A lysine on a surface loop is the most distinctive residue of this site, where the starting antibody surrounds it with aspartates and a tryptophan. It belongs to the target, a hypervirulence associated protein TUDOR domain-containing protein from Agaricomycetes. All structures and binding outcomes here are computed, and none comes from an assay.

Target sequence: MEIMVEYKKGDHVEYRPIAKGSDNVSHSTGEITNVTEEGGQTKYTIRNDNTGKETTYQPPNIVGRT

Starting antibody Fv: VH: QVQLQESGPGLVKPSQTLSLTCSFSGFSLSIDEVSVGWIRQPSGKGLEWLAHIWGDDDIGYNPSLKSRLTISKDTSKNQVSLKITSVTAADTAVYFCAHSPEGRNALEYWGQGTLVTVSS VL: DIQMTQSTSSLSASVGDRVTITCRASQSINVWLNWYQQKPGKAVKLLIYYASYLQSGVPSRFSGSGSGTDYTLTISSLQQEDFATYFCQQDYSVPFTFGQGTKLEIK

Backbone model:
């Protein structure tokens, strides 16, 4: 059984978005706006601080609270 | 249920353009970080990544093939297309399309693959 | 481009063995590493993503580890159905390159 840090709506986090096009993976920041559970998997919707766009991520994408 | 199915011509003559279609269901390719990729495998060989397209129309190509590759999507038909120009025998392979759910590039769902043979 | 190297092209093992398959990146990929299983006539199956996270529905005898440039897939007690070819792939940067594959043959 893995010990996991849990996050909630309103938490401000540093996270890893995915690589796209020619860009390498980088860290970004945002606010958790939704938490869902699907098939025993927690997912976090994060609104990016710079773009305002929301993307849903799995726990490994989240680095920590800021 | 996520499903993907490749379709292609089976046989293509050298110097022609190879056109492939990935028809899918169970996800929307209009979500920015959802993606479909194309991978090929020559007989008895390893997997070669060819291209990815994301829901926000970002695109990545294998740079060794980039001048010959075009990927596109038609979200109204739930299809992704790949074209490879000026084919040779080296393009003979099984071609797969695959899908990465939002927030990942790991290829969680794969089609069964379609064989394309380039022969004179 | 990041080259992924699986130094062992094939290996044989018996049911019940602990098997380790290795994968090396030509530069650090910061655990952006996936493992796949391919069997003839079957769809390719994602086993591990982000180097160590088990994909839903994959048996717990599979595990992944590593950091930087060196990564491993371990099968703790090999089963008959684990006969397959295993590929690593980095998704740290485009192009998302694969290793050459390791064919696991069961005696």
């Amino acid at each position: 059984m893995e010990i996991m840090v849990e996050y909630k709506k309103g938490d401000h986090v540093e996270y890893r978005p995915i690589a796209k096009g020619s860009d390498n993976v980088s860290h970004s920041t945002g606010e958790i706006t939704n938490v869902t559970e699907e098939g025993g998997q927690t997912k976090y919707t994060i609104r990016n601080d710079n773009t305002g766009k929301e993307t849903t991520y799995q726990p490994p994408n989240i680095v920590g609270r800021t | 249920q996520v499903q993907l199915q490749e379709s292609g011509p089976g046989l293509v003559k050298p110097s022609q353009t190879l056109s492939l279609t990935c028809s899918f269901s169970g996800f929307s390719l209009s979500i920015d970080e959802v993606s479909v990729g194309w991978i090929r495998q020559p007989s008895g060989k390893g997997l070669e990544w060819l291209a990815h397209i994301w829901g926000d129309d970002d695109i990545g190509y294998n740079p060794s093939l980039k001048s010959r590759l075009t990927i596109s999507k038609d979200t109204s038909k739930n299809q992704v297309s790949l074209k490879i120009t000026s084919v040779t025998a080296a393009d003979t392979a099984v071609y797969f399309c695959a899908h990465s759910p939002e927030g990942r590039n790991a290829l969680e769902y794969w089609g069964q693959g379609t064989l394309v043979t380039v022969s004179s | 481009d990041i080259q992924m190297t699986q130094s062992t092209s094939s290996l044989s093992a018996s049911v019940g063995d602990r098997v380790t398959i290795t994968c090396r990146a030509s530069q650090s990929i910061n655990v952006w590493l996936n493992w796949y299983q391919q069997k003839p006539g079957k769809a390719v199956k994602l086993l591990i993503y982000y180097a160590s996270y088990l994909q839903s529905g994959v048996p717990s005898r599979f595990s992944g580890s590593g950091s930087g440039t060196d990564y491993t897939l371990t099968i703790s007690s090999l089963q008959q159905e684990d006969f397959a070819t295993y590929f690593c792939q980095q998704d740290y940067s485009v192009p998302f390159t694969f290793g050459q594959g390791t064919k696991l043959e069961i005696k």

Binder residues are marked HC (heavy chain) or LC (light chain), and unmarked residues are the target's. Numbering is sequential along each chain and follows no antibody scheme. Each variant is made from the reference, the best design so far.

Mutating HC aspartate 32 to tyrosine and HC isoleucine 59 to leucine has essentially no predicted effect. HC Asp32 forms a salt bridge with Lys53 and a backbone hydrogen bond to Lys20, whereas the tyrosine simply lies against Lys53, packing that may offset the lost polar contacts. HC position 59 stays peripheral. The starting design remains the reference.

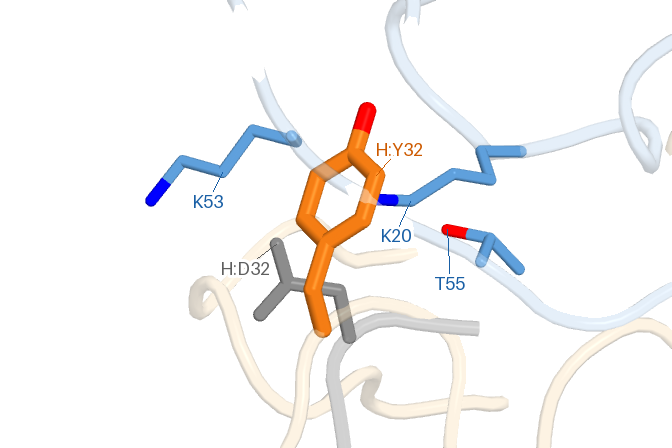
HC aspartate 32 to tyrosine, with the old side chain gray, the new one orange, and target Lys20, Lys53 and Thr55 blue. Dashes in these pictures mark polar contacts in a single prediction; a bond that most other predictions lack is treated as absent in the text.

Following mutation of HC glycine 103 to tyrosine, HC asparagine 105 to tyrosine and LC tyrosine 92 to histidine, the modelled complex is far less stable. The original residues hydrogen-bond to Asn61, Ala19 and Val25, respectively. The variant cannot be placed reliably on the target, so the cause is unresolved, and it is discarded.

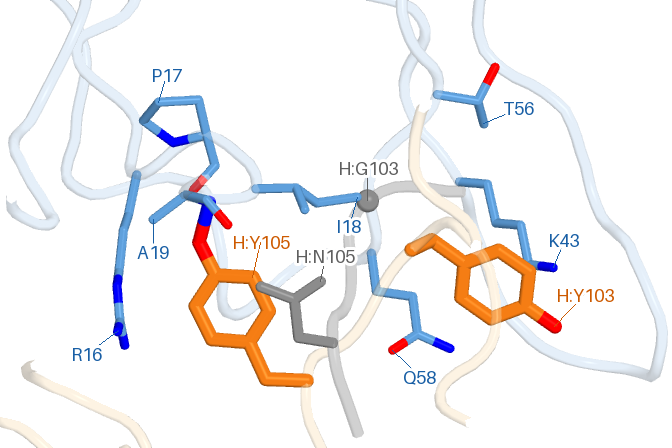
HC glycine 103 and HC asparagine 105 to tyrosine, near Ile18, Ala19 and Gln58.

The predicted outcome of HC glutamate 33 to aspartate, HC glutamate 102 to asparagine and HC alanine 106 to proline is strong destabilization. The glutamates cover Ile18 and the strand from Thr55 to Tyr57, while the alanine makes no lasting contact. Shorter side chains may fail to reach, or proline may distort the loop, but no dependable structure emerges. The reference stands.

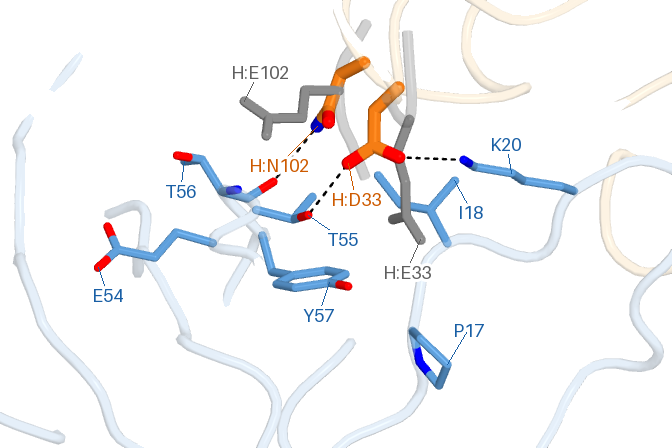
HC glutamate 33 to aspartate and HC glutamate 102 to asparagine, near Ile18, Thr55, Thr56 and Tyr57.

HC arginine 104 to proline is computed to be highly unfavorable and is dropped. The arginine rests against Gln58 and hydrogen-bonds to it, whereas the variant has no clear binding mode. Proline restricts the backbone and lacks an amide hydrogen, so it may disturb the shape of CDR-H3.

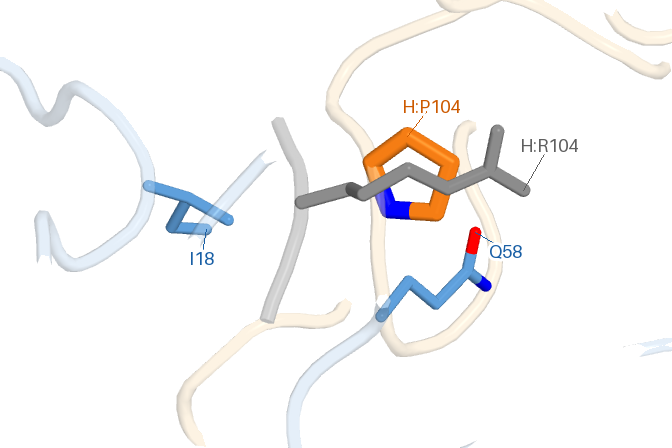
HC arginine 104 to proline, with Ile18 and Gln58.

After mutation of HC glycine 60 to isoleucine, the predicted complex is less stable. The new side chain makes fuller contact with Gly21, but hydrogen bonds from HC Asp32 to Lys20 and HC Glu33 to Tyr57 disappear. Added bulk here plausibly shifts the target away from CDR-H1, and the glycine is retained.

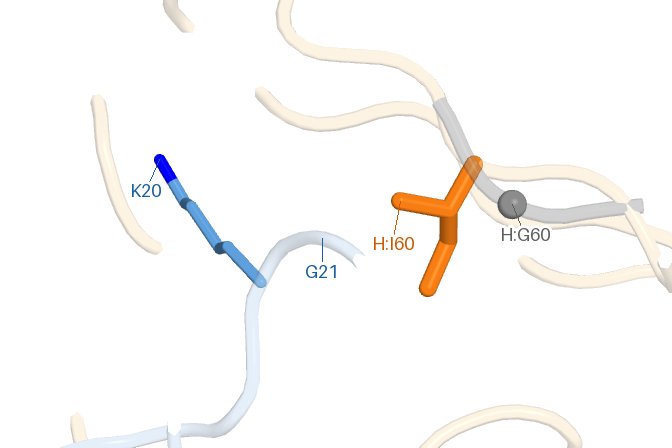
HC glycine 60 to isoleucine, beside Lys20 and Gly21.

Changing LC asparagine 30 to aspartate and LC valine 31 to isoleucine stabilizes the modelled complex. Neither original residue engages the target steadily. LC Asp30 now forms a salt bridge with Arg16, and LC Ile31 grazes Pro60. HC Glu33 also exchanges Tyr57 for a salt bridge with Lys20. Charge complementarity is a likely contributor, although the mutations are not tested separately. This variant becomes the reference.

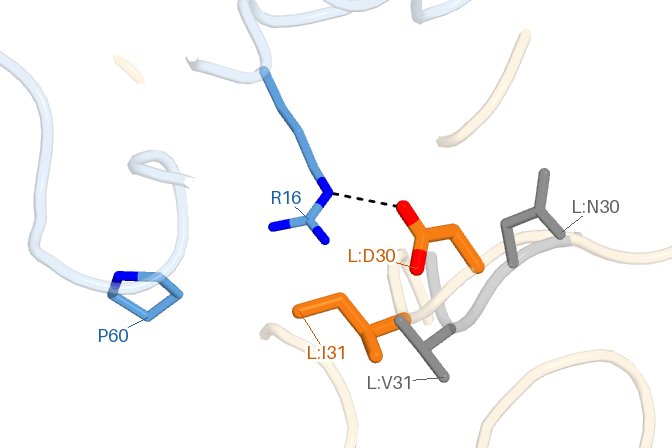
LC asparagine 30 to aspartate and LC valine 31 to isoleucine, with Arg16 and Pro60.

Together, HC glycine 103 to lysine, LC serine 93 to glycine and LC phenylalanine 96 to methionine are predicted to be strongly unfavorable. In the reference, LC Phe96 sits against Ala19 and the other two make only light contact. Without a trustworthy model of the variant, the contacts cannot explain the loss. None is kept.

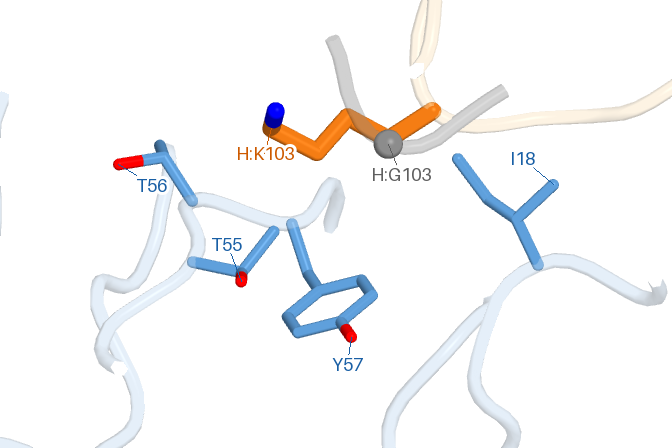
HC glycine 103 to lysine, near Ile18, Thr55, Thr56 and Tyr57.

Following mutation of HC glycine 103 to tryptophan, LC tyrosine 50 to phenylalanine and LC tyrosine 92 to arginine, the computed complex is more stable. Where glycine only skimmed the surface, HC Trp103 lies across Tyr57 and Gln58, and its backbone hydrogen-bonds to Asn61. LC Phe50 keeps Pro60 but loses the tyrosine's hydrogen bond to Asn61. LC Arg92 trades Val25 for Ser26 and a hydrogen bond to the Asn24 backbone. The gain may reflect aromatic burial, the new polar contacts or both. All three mutations enter the reference.

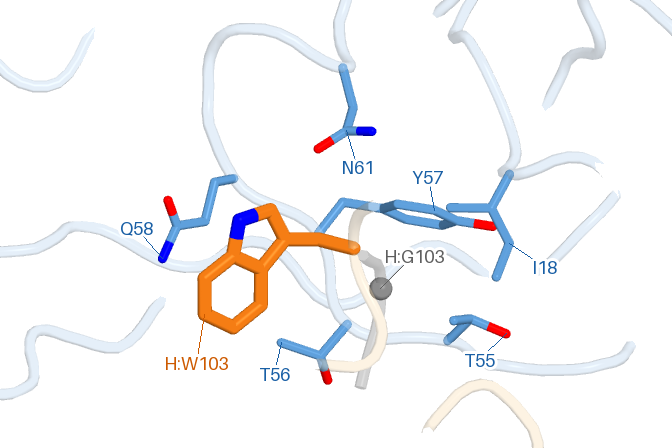
HC glycine 103 to tryptophan, with Tyr57, Gln58 and Asn61.

Changing HC aspartate 58 to threonine and HC tryptophan 103 to glycine leaves predicted stability about unchanged. Threonine loses the hydrogen bonds to Gly21 and Ser22, and glycine keeps only the backbone bond to Asn61. New contacts of LC Ile31 with Pro60 and LC Val94 with Gly21 may compensate. The reference is retained.

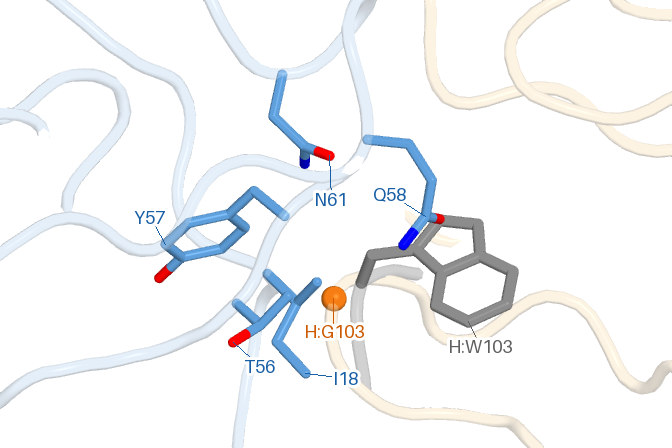
HC tryptophan 103 to glycine, near Tyr57, Gln58 and Asn61.

The pairing of HC aspartate 56 to glutamate with LC tyrosine 53 to valine is predicted to be unfavorable. Despite its identical charge, glutamate loses the salt bridge to Lys20, and valine scarcely reaches Pro60, which the aromatic ring had covered. Side-chain length and shape may matter at either position, and both mutations are dropped.

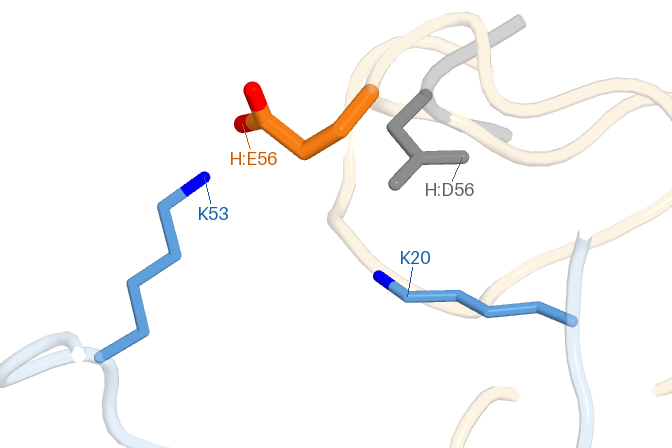
HC aspartate 56 to glutamate, with Lys20 and Lys53.

After mutation of LC phenylalanine 50 to alanine, the modelled complex is about equally stable. Alanine largely releases Pro60, and LC Trp32 loses Pro17 and Ile18. HC Trp103 now meets Pro60, however, perhaps standing in for the missing ring. The reference keeps phenylalanine.

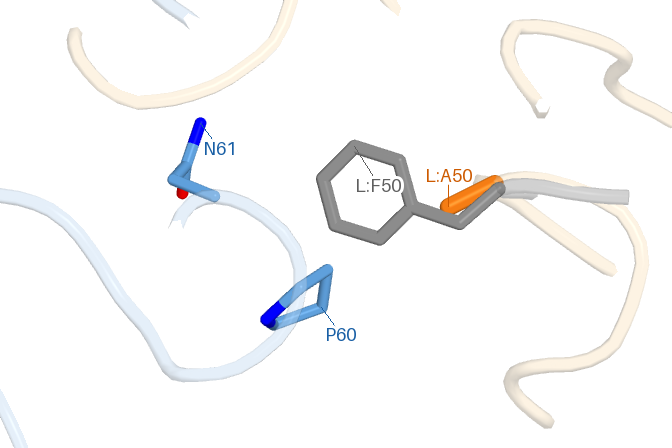
LC phenylalanine 50 to alanine, beside Pro60 and Asn61.

The computed outcome of HC arginine 104 to serine is strong stabilization. In the current reference the arginine merely brushes Ile18, as does the serine, so direct contacts do not explain the gain. Nearby, HC Trp103 extends onto Lys43 and Thr56, and LC Ile31 settles against Pro60. A small, uncharged residue without proline's constraint may let CDR-H3 seat its tryptophan more fully. This variant becomes the reference.

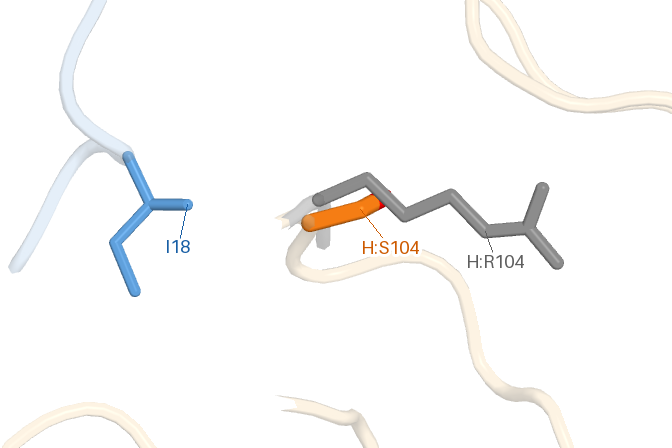
HC arginine 104 to serine, with Ile18.

LC tyrosine 49 to leucine, a framework mutation, has no appreciable predicted effect. The tyrosine's hydrogen bond and close contact with Gln58 are lost, but HC Trp103 supplies a hydrogen bond and LC Tyr53 supplies packing. Gln58 appears to accept alternative partners. The mutation is not carried forward.

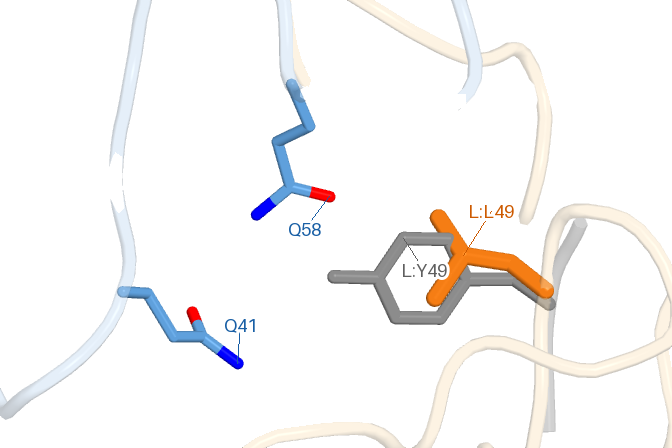
LC tyrosine 49 to leucine, near Gln41 and Gln58.

Following mutation of HC tryptophan 103 to glycine alone, the predicted complex is less stable. Broad contact with Lys43, Thr56, Tyr57 and Gln58 gives way to glancing contact, and the bond to Asn61 is lost. This isolates a contribution from the tryptophan, which is retained. The earlier, neutral reversion included HC Thr58 and HC Arg104, so the ring's value may depend on its surroundings.

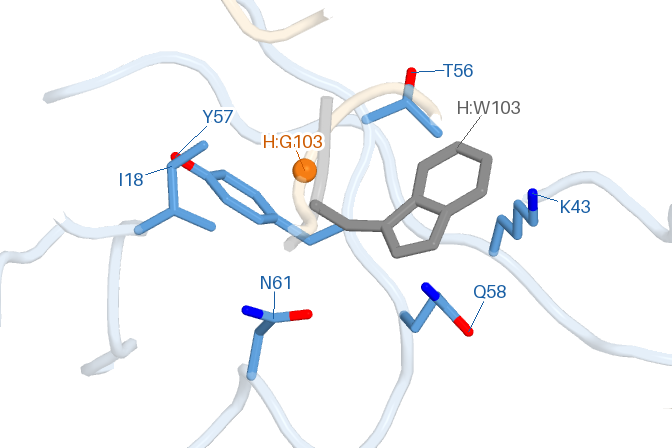
HC tryptophan 103 to glycine, with Lys43, Thr56, Tyr57 and Gln58.

Changing HC tryptophan 103 to isoleucine and HC asparagine 105 to methionine greatly destabilizes the modelled complex. Isoleucine contacts Ile18, Thr55 and Tyr57 but gives up Lys43, Thr56, Gln58 and Asn61. Methionine still meets Ile18 but cannot donate asparagine's hydrogen bond to the Ala19 backbone. Hydrogen bonds to Lys20 and Gly21 also disappear, suggesting a looser hold on that loop. Neither mutation is kept.

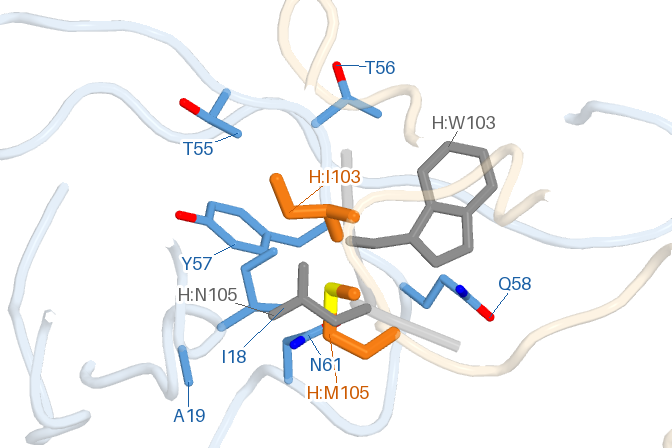
HC tryptophan 103 to isoleucine and HC asparagine 105 to methionine, near Ile18, Ala19, Thr55 and Tyr57.

The best design overall carries HC Trp103, HC Ser104, LC Asp30, LC Ile31, LC Phe50 and LC Arg92. Its interface is modelled with confidence, and it is predicted to bind far better than the starting antibody.

Final sequence: VH: QVQLQESGPGLVKPSQTLSLTCSFSGFSLSIDEVSVGWIRQPSGKGLEWLAHIWGDDDIGYNPSLKSRLTISKDTSKNQVSLKITSVTAADTAVYFCAHSPEWSNALEYWGQGTLVTVSS VL: DIQMTQSTSSLSASVGDRVTITCRASQSIDIWLNWYQQKPGKAVKLLIYFASYLQSGVPSRFSGSGSGTDYTLTISSLQQEDFATYFCQQDRSVPFTFGQGTKLEIK

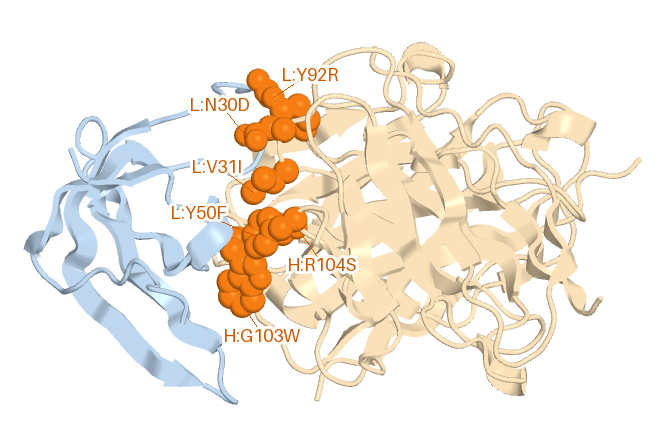
The final complex, with the target pale blue, the binder pale orange and the mutated side chains as orange spheres.

The predictions favor a binder that meets this target's basic residues with carboxylates: HC Asp56 at Lys20, LC Asp30 at Arg16 and, more replaceably, HC Asp32 at Lys53. The loop from Ile18 to Ser22 is held by aromatic packing from HC Trp54 and LC Phe96, with hydrogen bonds from HC Asn105 and HC Asp58, although the latter appears exchangeable. Along the strand at Thr55 to Tyr57, the models favor the long side chains of HC Glu33 and HC Glu102, and most clearly a tryptophan at HC 103 beside a small serine at HC 104. LC aromatics cover Gln58 and Pro60, but LC positions 49 and 50 each tolerate a smaller residue.

The predictions argue against proline at HC 104 and a bulky residue such as isoleucine at HC 60. Replacing HC Asn105, shortening the two glutamates, lengthening HC Asp56 or shrinking LC Tyr53 also appears unfavorable, though each is tested only alongside other mutations.